Tuning an antibody Fv against a bacterial cupin protein

The target is a bacterial cupin type-2 domain-containing protein, or possibly one domain of it: MDITLAGARPTRRAPKEHFTGTVLQDPINMAPAPARLNVSRVSFEPGARTNWHHHPLGQTLYVISGVGRVQTKGGPVQEIRPGDTVWIPPNEVHWHGASPGNSMCHIAMQEALDGVFSTWLDPVSDADYNAPLG

The starting binder is an antibody Fv: VH: QVQLVQSGAEVKKPGASVKVSCKASGYTFTDYWMHWVRQAPGQGLEWIGYIDPWFNAAYYNQKFKNRVTMTRDTSTSTAYMELSRLRSEDTAVYYCARLEDGITVSPYYKVIWGQGTTLTVSS VL: DIQMTQSPSSLSASVGDRVTITCKASQSLDNLEVKGLNWYQQKPGKAPKLLIYAASKLQSGVPSRFSGSGSGTDFTLTISPVQAEDFATYYCQQSLRYPITFGAGTKLELK

Modelled complex:
């Protein structure tokens, strides 16, 4: 059993190739083989969000703080709040991030399929991001 | 400037091990995966595996799974690949490369290769 | 594993020619609307250089005489017009699944 202290986890700035705005990531766990689980904590400044993307085995988000937004491509933008769990099915194109006026922090959990966690697409446009809430 | 600088050429006997280093500079080392690829003389390219230096987690091509170990040192921004139980077929140039971490359409994607490390395995 | 079959294995051309190199994957490389296919150039003693990613997208700093096309299992790299510095070996590479796999290469030689 290994306990990792909070101060021993290096925070990184999420790469601009996959995110809009300021996003910070903290590593929680990457389970050693044969397990495939990857877990991170992701903090979004107001207006910050992922690109459109999908996961071969899906993704679970658990909101810790703030006010967030999620959208499946072709669906409405939906608001998420602390305590909410978001399940995104395998290969479903989506994005998630903070609301325009509030930051947001969530846990992200996904499994690898043959070493692949994610496929990253284009940035989410301001028009899509600011679409009316559903 | 972004670059990957690899350790020098190695000559080994069958059954030995080799550890190749790859020092990154000009970017934040933990932000990107590091891949290892080899090329036997006169042949094409063969992927060995990747390491995520942020999580310190590796994924190996099944062909090498029991002979390869990928590690890193974040204090020196250096990735390492160790290959054990060497055979003459392991004679190749070994590259580290910052490749994509999946599929991306981002125009900001930037691929960087090390200069290569020549390994010769001979009796 | 996804096998990558590249043709021709070698090709002779003159400066100014249009050349076409093909790559066939054993499985579709489409991931929804995204295509996991890259093209590399390699000169002797040098590391590979990325030319095309996502089947058709030109890497920064690569001349527009290089273009990529295709979908599914069939992909094409076109060089038009060929320049003196283009004589090299070209590899296709799939990035849809691990292990990453490469074509066997196409050597482009001066006629």
């Amino acid at each position: 059993m290994d306990i990792t202290l909070a101060g021993a986890r290096p925070t990184r700035r999420a790469p601009k190739e996959h995110f809009t705005g300021t996003v910070l990531q903290d590593p929680i766990n990457m389970a050693p083989a044969p397990a495939r689980l990857n877990v991170s904590r992701v903090s979004f400044e107001p207006g910050a969000r992922t690109n459109w993307h999908h996961h071969p085995l899906g993704q679970t988000l658990y909101v810790i703080s703030g006010v967030g937004r999620v959208q499946t491509k072709g669906g409405p933008v939906q608001e998420i709040r602390p305590g909410d769990t978001v399940w995104i099915p395998p290969n479903e194109v989506h994005w998630h991030g903070a609301s325009p006026g509030n930051s947001m922090c969530h846990i992200a959990m996904q499994e690898a399929l043959d070493g692949v966690f994610s496929t990253w697409l284009d940035p989410v446009s301001d028009a899509d991001y600011n679409a009316p809430l559903g | 400037q972004v670059q990957l600088v690899q350790s020098g050429a190695e000559v080994k006997k069958p059954g030995a091990s080799v550890k190749v280093s790859c020092k990154a500079s000009g970017y934040t080392f933990t932000d990107y995966w590091m891949h290892w690829v080899r090329q036997a003389p006169g042949q094409g390219l063969e992927w060995i595996g990747y390491i995520d230096p942020w999580f310190n987690a590796a994924y190996y091509n099944q062909k090498f799974k029991n002979r390869v170990t990928m590690t890193r040192d974040t204090s020196t921004s250096t990735a390492y690949m160790e290959l054990s139980r060497l055979r003459s077929e392991d004679t190749a140039v070994y590259y580290c490369a910052r490749l994509e971490d999946g599929i991306t359409v981002s125009p900001y994607y930037k691929v960087i290769w090390g200069q290569g490390t020549t390994l010769t395995v001979s009796s | 594993d996804i096998q990558m079959t590249q043709s021709p294995s070698s090709l002779s051309a003159s400066v100014g020619d249009r050349v076409t190199i093909t790559c066939k994957a054993s499985q579709s490389l489409d991931n929804l609307e995204v295509k996991g296919l890259n093209w590399y150039q390699q000169k002797p003693g040098k590391a590979p250089k990325l030319l095309i990613y996502a089947a058709s997208k030109l890497q920064s700093g690569v001349p527009s005489r290089f273009s990529g096309s295709g979908s599914g299992t069939d992909f094409t790299l076109t060089i038009s017009p060929v320049q003196a510095e283009d004589f090299a070996t070209y590899y296709c590479q799939q990035s849809l699944r691990y292990p990453i796999t490469f074509g066997a290469g196409t050597k482009l030689e001066l006629k």

Heavy and light chain residues carry the prefixes H: and L:, and target residues have none. Numbering is sequential along each chain and follows no antibody scheme. All structures and binding effects here come from computation, not measurement.

The site combines strands and loops. In CDR-H2, H:Trp54 lies against Arg12 and Gln25 through Pro27, while H:Phe55 covers Pro27, Asn29, Met30 and Asn38. H:Tyr32 of CDR-H1 hydrogen-bonds to Glu17, and H:Ile103 of CDR-H3 pairs its backbone with that of Trp120. H:Tyr50, H:Tyr59 and L:Tyr98 gather around the loop from Asp114 to Val116, and CDR-L1 reaches His54 and Lys73. This Fv is the first working design, meaning the best so far, to which each round's swaps are applied.

Round 1 makes the swaps H:D52V, H:W54E and H:F55I, and predicted binding is far weaker. The Fv settles in a different pose, with H:Val52 against Gly74, H:Ile55 against Lys73 and H:Glu54 lacking any lasting partner. Aromatic rings offer broad surfaces for packing, so removing both probably costs CDR-H2 its hold around Pro27. The starting design stays.

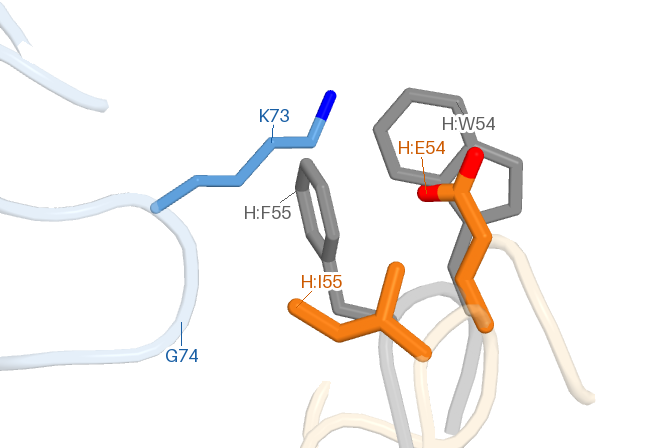
H:F55I and H:W54E with Lys73 and Gly74, the old binder laid onto the new pose, showing old side chains in gray, new ones in orange and target residues in blue. Dashes in these pictures mark polar contacts in a single prediction; the text counts only contacts that most of the models share.

Round 2 combines H:D31I, H:Y32F and L:Y98P. Computed binding goes down sharply, and the swaps are dropped. No reliable pose emerges, so only the old contacts offer clues. H:Asp31 merely grazes Arg12 and Arg13, but phenylalanine lacks the hydroxyl that H:Tyr32 can offer Glu17, and proline removes the ring that L:Tyr98 lays over Gly115 and Val116. Either loss could matter.

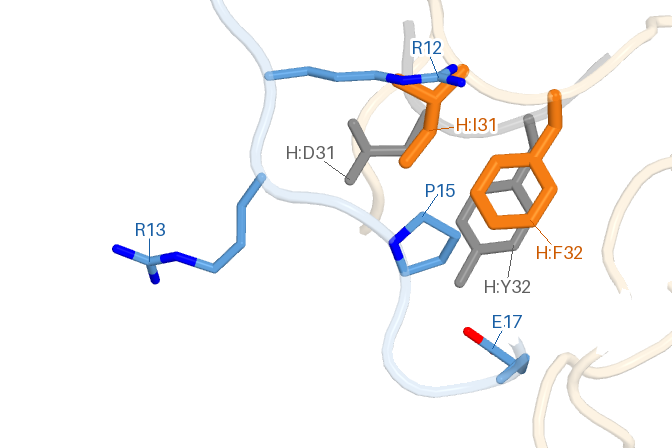
H:D31I and H:Y32F with Arg12, Arg13, Pro15 and Glu17, the variant laid onto the earlier pose.

Round 3 tries H:F55W, H:D101Q and H:P107A, and the variant is predicted to bind better. H:Trp55 spans Pro27 through Met30, picking up Ile28 in place of Asn38. H:Gln101 only brushes His18 and Trp120, much as the aspartate does, and neither residue at H:107 holds a contact. Elsewhere H:Tyr109 meets Glu17, while H:Thr30 lets go of Arg12, H:Trp33 of Phe117 and L:Asn31 of Thr119. The larger ring may cover the strand better, though its share cannot be separated. All three swaps enter the working design.

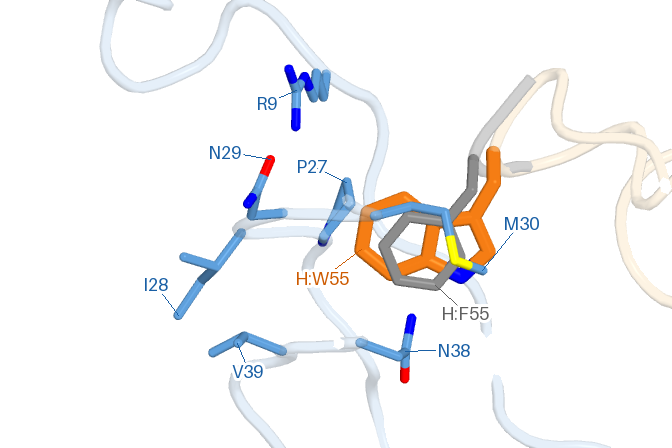
H:F55W with Pro27, Ile28, Asn29, Met30 and Asn38.

Round 4 brings H:W54S, H:W55T and H:T104V. Predicted affinity decreases steeply, so none is kept. The variant cannot be placed on the target with confidence. H:Thr104 has little contact to lose, so the likelier cause is that small polar side chains cannot fill the space the tryptophans occupy from Arg12 across to Met30.

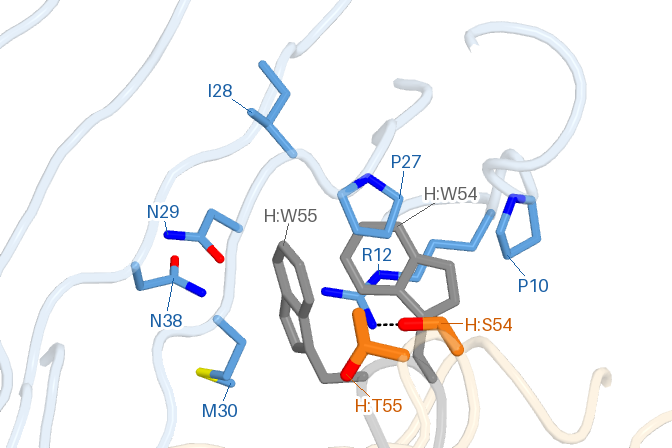
H:W54S and H:W55T with Pro10, Arg12, Pro27 through Met30 and Asn38.

Round 5 tests H:Y108F alone, and computed binding is essentially unchanged. Either ring only skims Glu17, which suggests the hydroxyl is dispensable. Hydrogen bonds appear from H:Thr104 to His18 and from H:Ser106 to Asp122 without evident benefit, and the working design keeps its tyrosine.

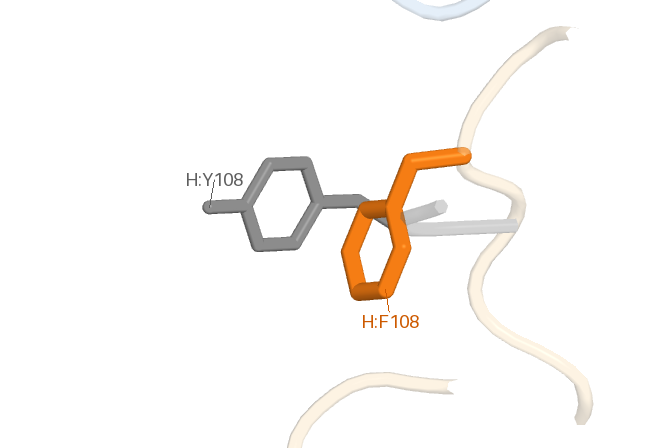
H:Y108F, with no target residue near enough to be drawn.

Round 6 makes the swap H:Y59K, which underperforms in silico and is set aside. Tyrosine rests on both Asp114 and Gly115, whereas lysine retains only Gly115. H:Tyr50 also loses its hydrogen bond to the Gly115 backbone, and H:Ala57 leaves Met30. New links elsewhere, including a salt bridge from L:Arg97 to Asp114, do not compensate. The ring may help seat the surrounding part of CDR-H2.

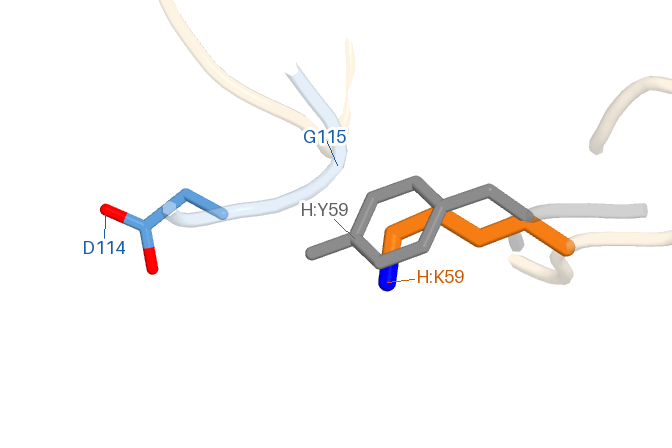
H:Y59K with Asp114 and Gly115.

Round 7 joins H:W33Y, H:W55F and L:N31L, and the result is predicted to bind worse. Position H:33 stays at the fringe, H:Phe55 trades Ile28 back for Asn38, and L:Leu31 replaces a hydrogen bond to His54 with packing. The smaller ring or the lost bond could be responsible, but this round cannot apportion the effect. The working design stands.

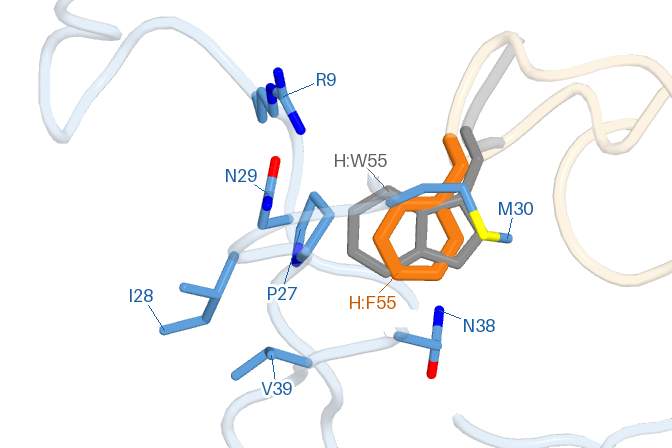
H:W55F with Arg9, Pro27 through Met30, Asn38 and Val39.

In round 8 the swaps are H:T104R, H:S106T and L:Y98M, and predicted binding is much weaker. The contacts do not explain this. H:Arg104 gains a hydrogen bond to His18, H:Thr106 lightly touches Leu121 and Asp122, and L:Met98 keeps Gly115 and Val116 while adding packing and a backbone hydrogen bond with Asp114. A busier interface need not be a better one, and the swaps are discarded.

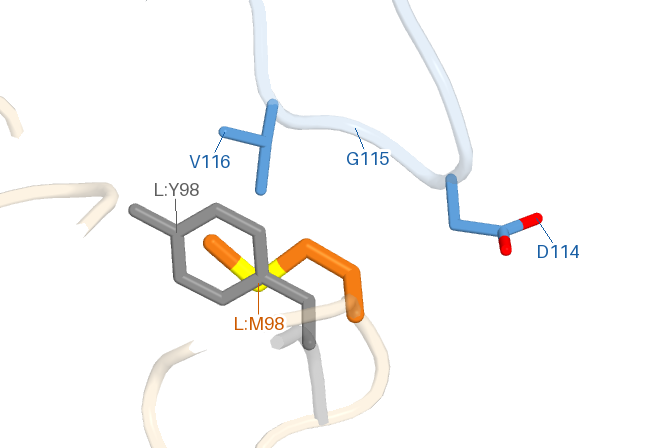
L:Y98M with Asp114, Gly115 and Val116.

Round 9 applies H:W33Y, H:W55F and H:Q101N. Computed binding goes down, leaving the working design as it is. H:Tyr33 has no stable contact, H:Asn101 stays marginal, and H:Phe55 again gives up Ile28. The resemblance to round 7 casts suspicion on the two shared swaps, of which H:W55F lies more squarely in the interface.

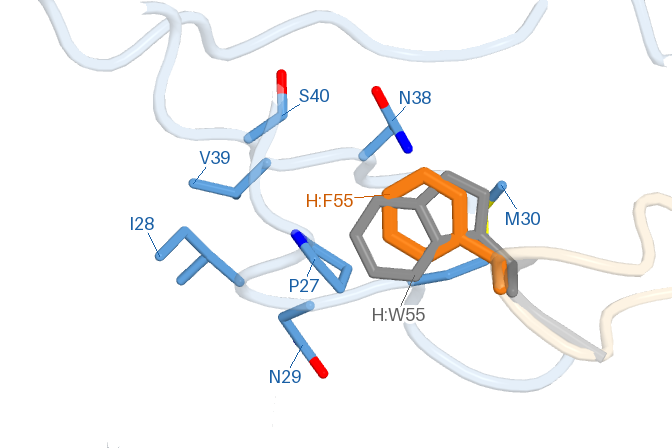
H:W55F with Pro27 through Met30 and Asn38 through Ser40.

Round 10 tries H:Y59R, and predicted affinity decreases. Like lysine, arginine keeps only Gly115, the same H:Tyr50 and H:Ala57 contacts vanish, and it is L:Arg97 that pairs with Asp114. A nearby acid might seem to invite a positive charge, yet both single swaps suggest that H:59 is better served by tyrosine's flat ring, which stays.

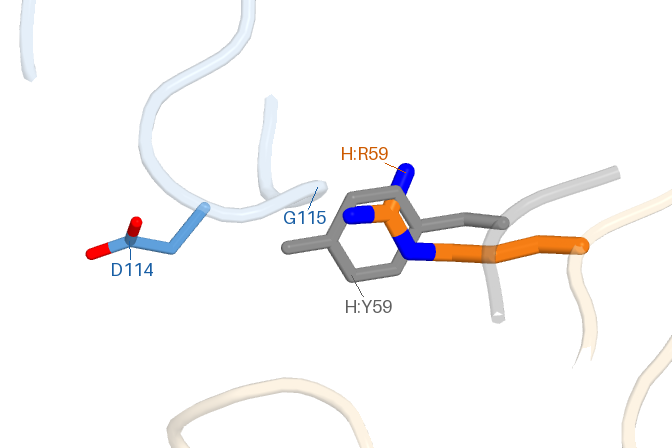
H:Y59R with Asp114 and Gly115.

Round 11 introduces H:W55R, H:E100L and H:S106K. The variant underperforms badly in silico and is not kept. It has no trustworthy pose. Of the replaced residues, only H:Trp55 has substantial contact, so a plausible reading is that flexible, charged arginine suits the patch around Pro27 and Met30 poorly, although the other swaps may contribute.

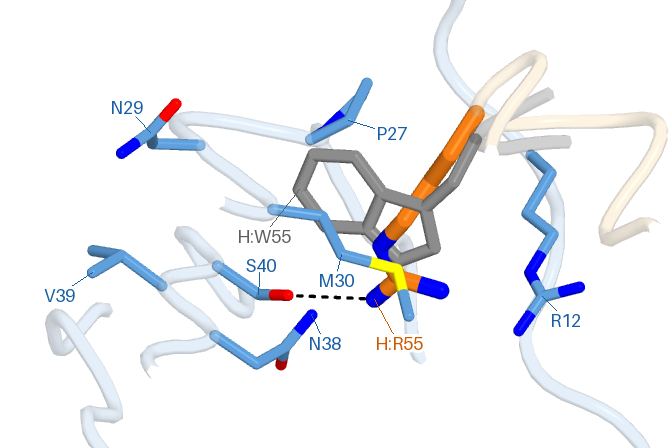
H:W55R with Arg12, Pro27, Asn29, Met30 and Asn38.

Round 12 combines H:W33Y, H:L99T and L:E33I, and predicted binding is stronger. The direct contacts say little about why: neither heavy chain position engages the target steadily, and L:Ile33 just grazes Lys73. Around them, H:Thr30 and H:Gln101 form hydrogen bonds to Arg12 and H:Glu100 meets Glu17, while H:Trp54 loses its bond to Pro10 and its packing against Gln25 and Asp26. The gain may be indirect, arising from how the loops settle. All three swaps pass into the working design.

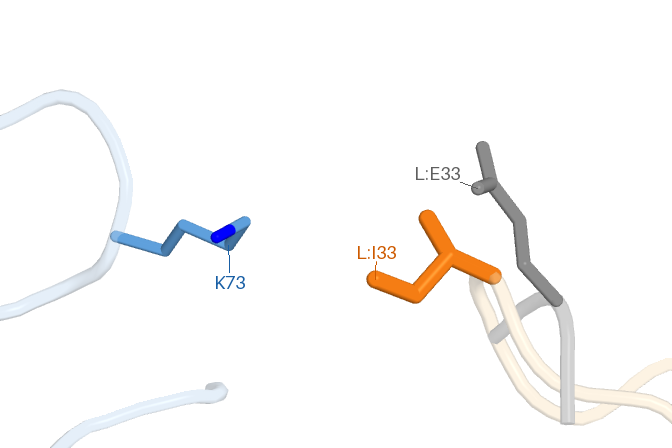
L:E33I with Lys73.

Round 13 tests L:N31L by itself, and predicted affinity holds about level. Packing against His54 seems to serve as well as a hydrogen bond to it, and the asparagine is retained. Since H:W33Y is also compatible with a gain in round 12, H:W55F becomes the likeliest source of the decline in round 7, though the backgrounds differ.

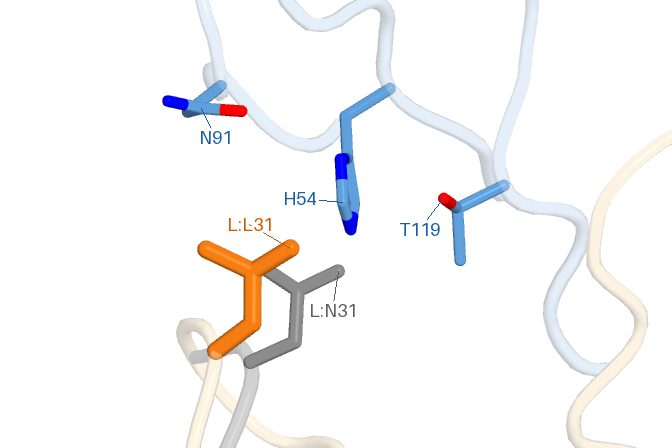
L:N31L with His54, Asn91 and Thr119.

Round 14 makes the swap H:E100P, and computed binding goes up. Proline lies against Glu17, as the glutamate does, but without placing one negative charge beside another. H:Ala107 and H:Lys110 now close on Glu17 too, and H:Ser106 hydrogen-bonds to Asp122. Relief of repulsion is a reasonable explanation, and proline may also stiffen CDR-H3 in a useful shape. The swap is carried forward.

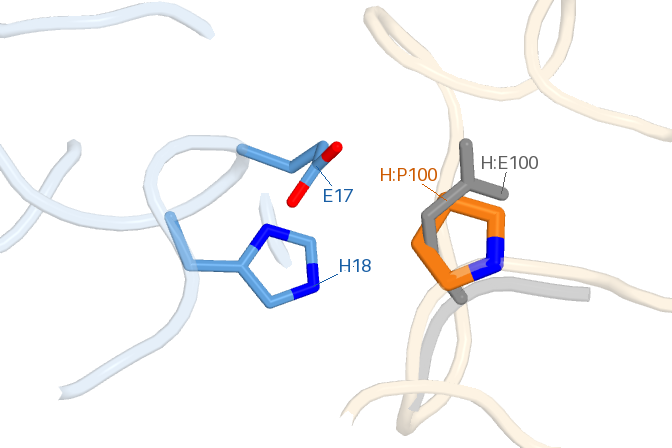
H:E100P with Glu17 and His18.

The resulting design is the best overall and is predicted to bind far better than the start. It carries H:W33Y, H:F55W, H:L99T, H:E100P, H:D101Q, H:P107A and L:E33I.

Its sequence is: VH: QVQLVQSGAEVKKPGASVKVSCKASGYTFTDYYMHWVRQAPGQGLEWIGYIDPWWNAAYYNQKFKNRVTMTRDTSTSTAYMELSRLRSEDTAVYYCARTPQGITVSAYYKVIWGQGTTLTVSS VL: DIQMTQSPSSLSASVGDRVTITCKASQSLDNLIVKGLNWYQQKPGKAPKLLIYAASKLQSGVPSRFSGSGSGTDFTLTISPVQAEDFATYYCQQSLRYPITFGAGTKLELK

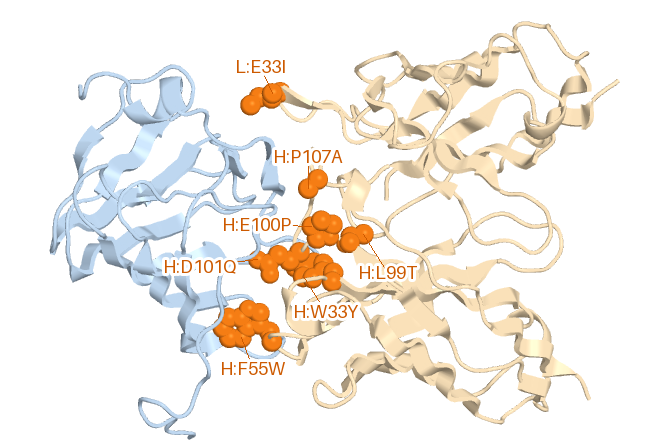
The whole final complex, with the target in pale blue, the binder in pale orange and side chains that differ from the start as orange spheres.

Against this target, the predictions favor an aromatic CDR-H2: tryptophan at H:54 over Pro10, Arg12 and Pro27, and a large ring at H:55 over Pro27, Asn29, Met30 and Asn38. Tryptophan looks preferable to phenylalanine there, though neither position is ever changed alone. At the Asp114 to Val116 loop, they favor tyrosine at H:59, accompanied by H:Tyr50 and L:Tyr98.

Around Glu17, the favored arrangement is a hydrogen bond from H:Tyr32, a salt bridge from H:Lys110 and neutral proline at H:100. CDR-H3 also bonds to Arg12 through H:Gln101, and to the backbones of Ser118 and Trp120 through H:Ile103. There is latitude for phenylalanine at H:108 and leucine at L:31. The predictions argue against small or charged residues at H:54 and H:55, lysine or arginine at H:59, and an acid at H:100 facing Glu17.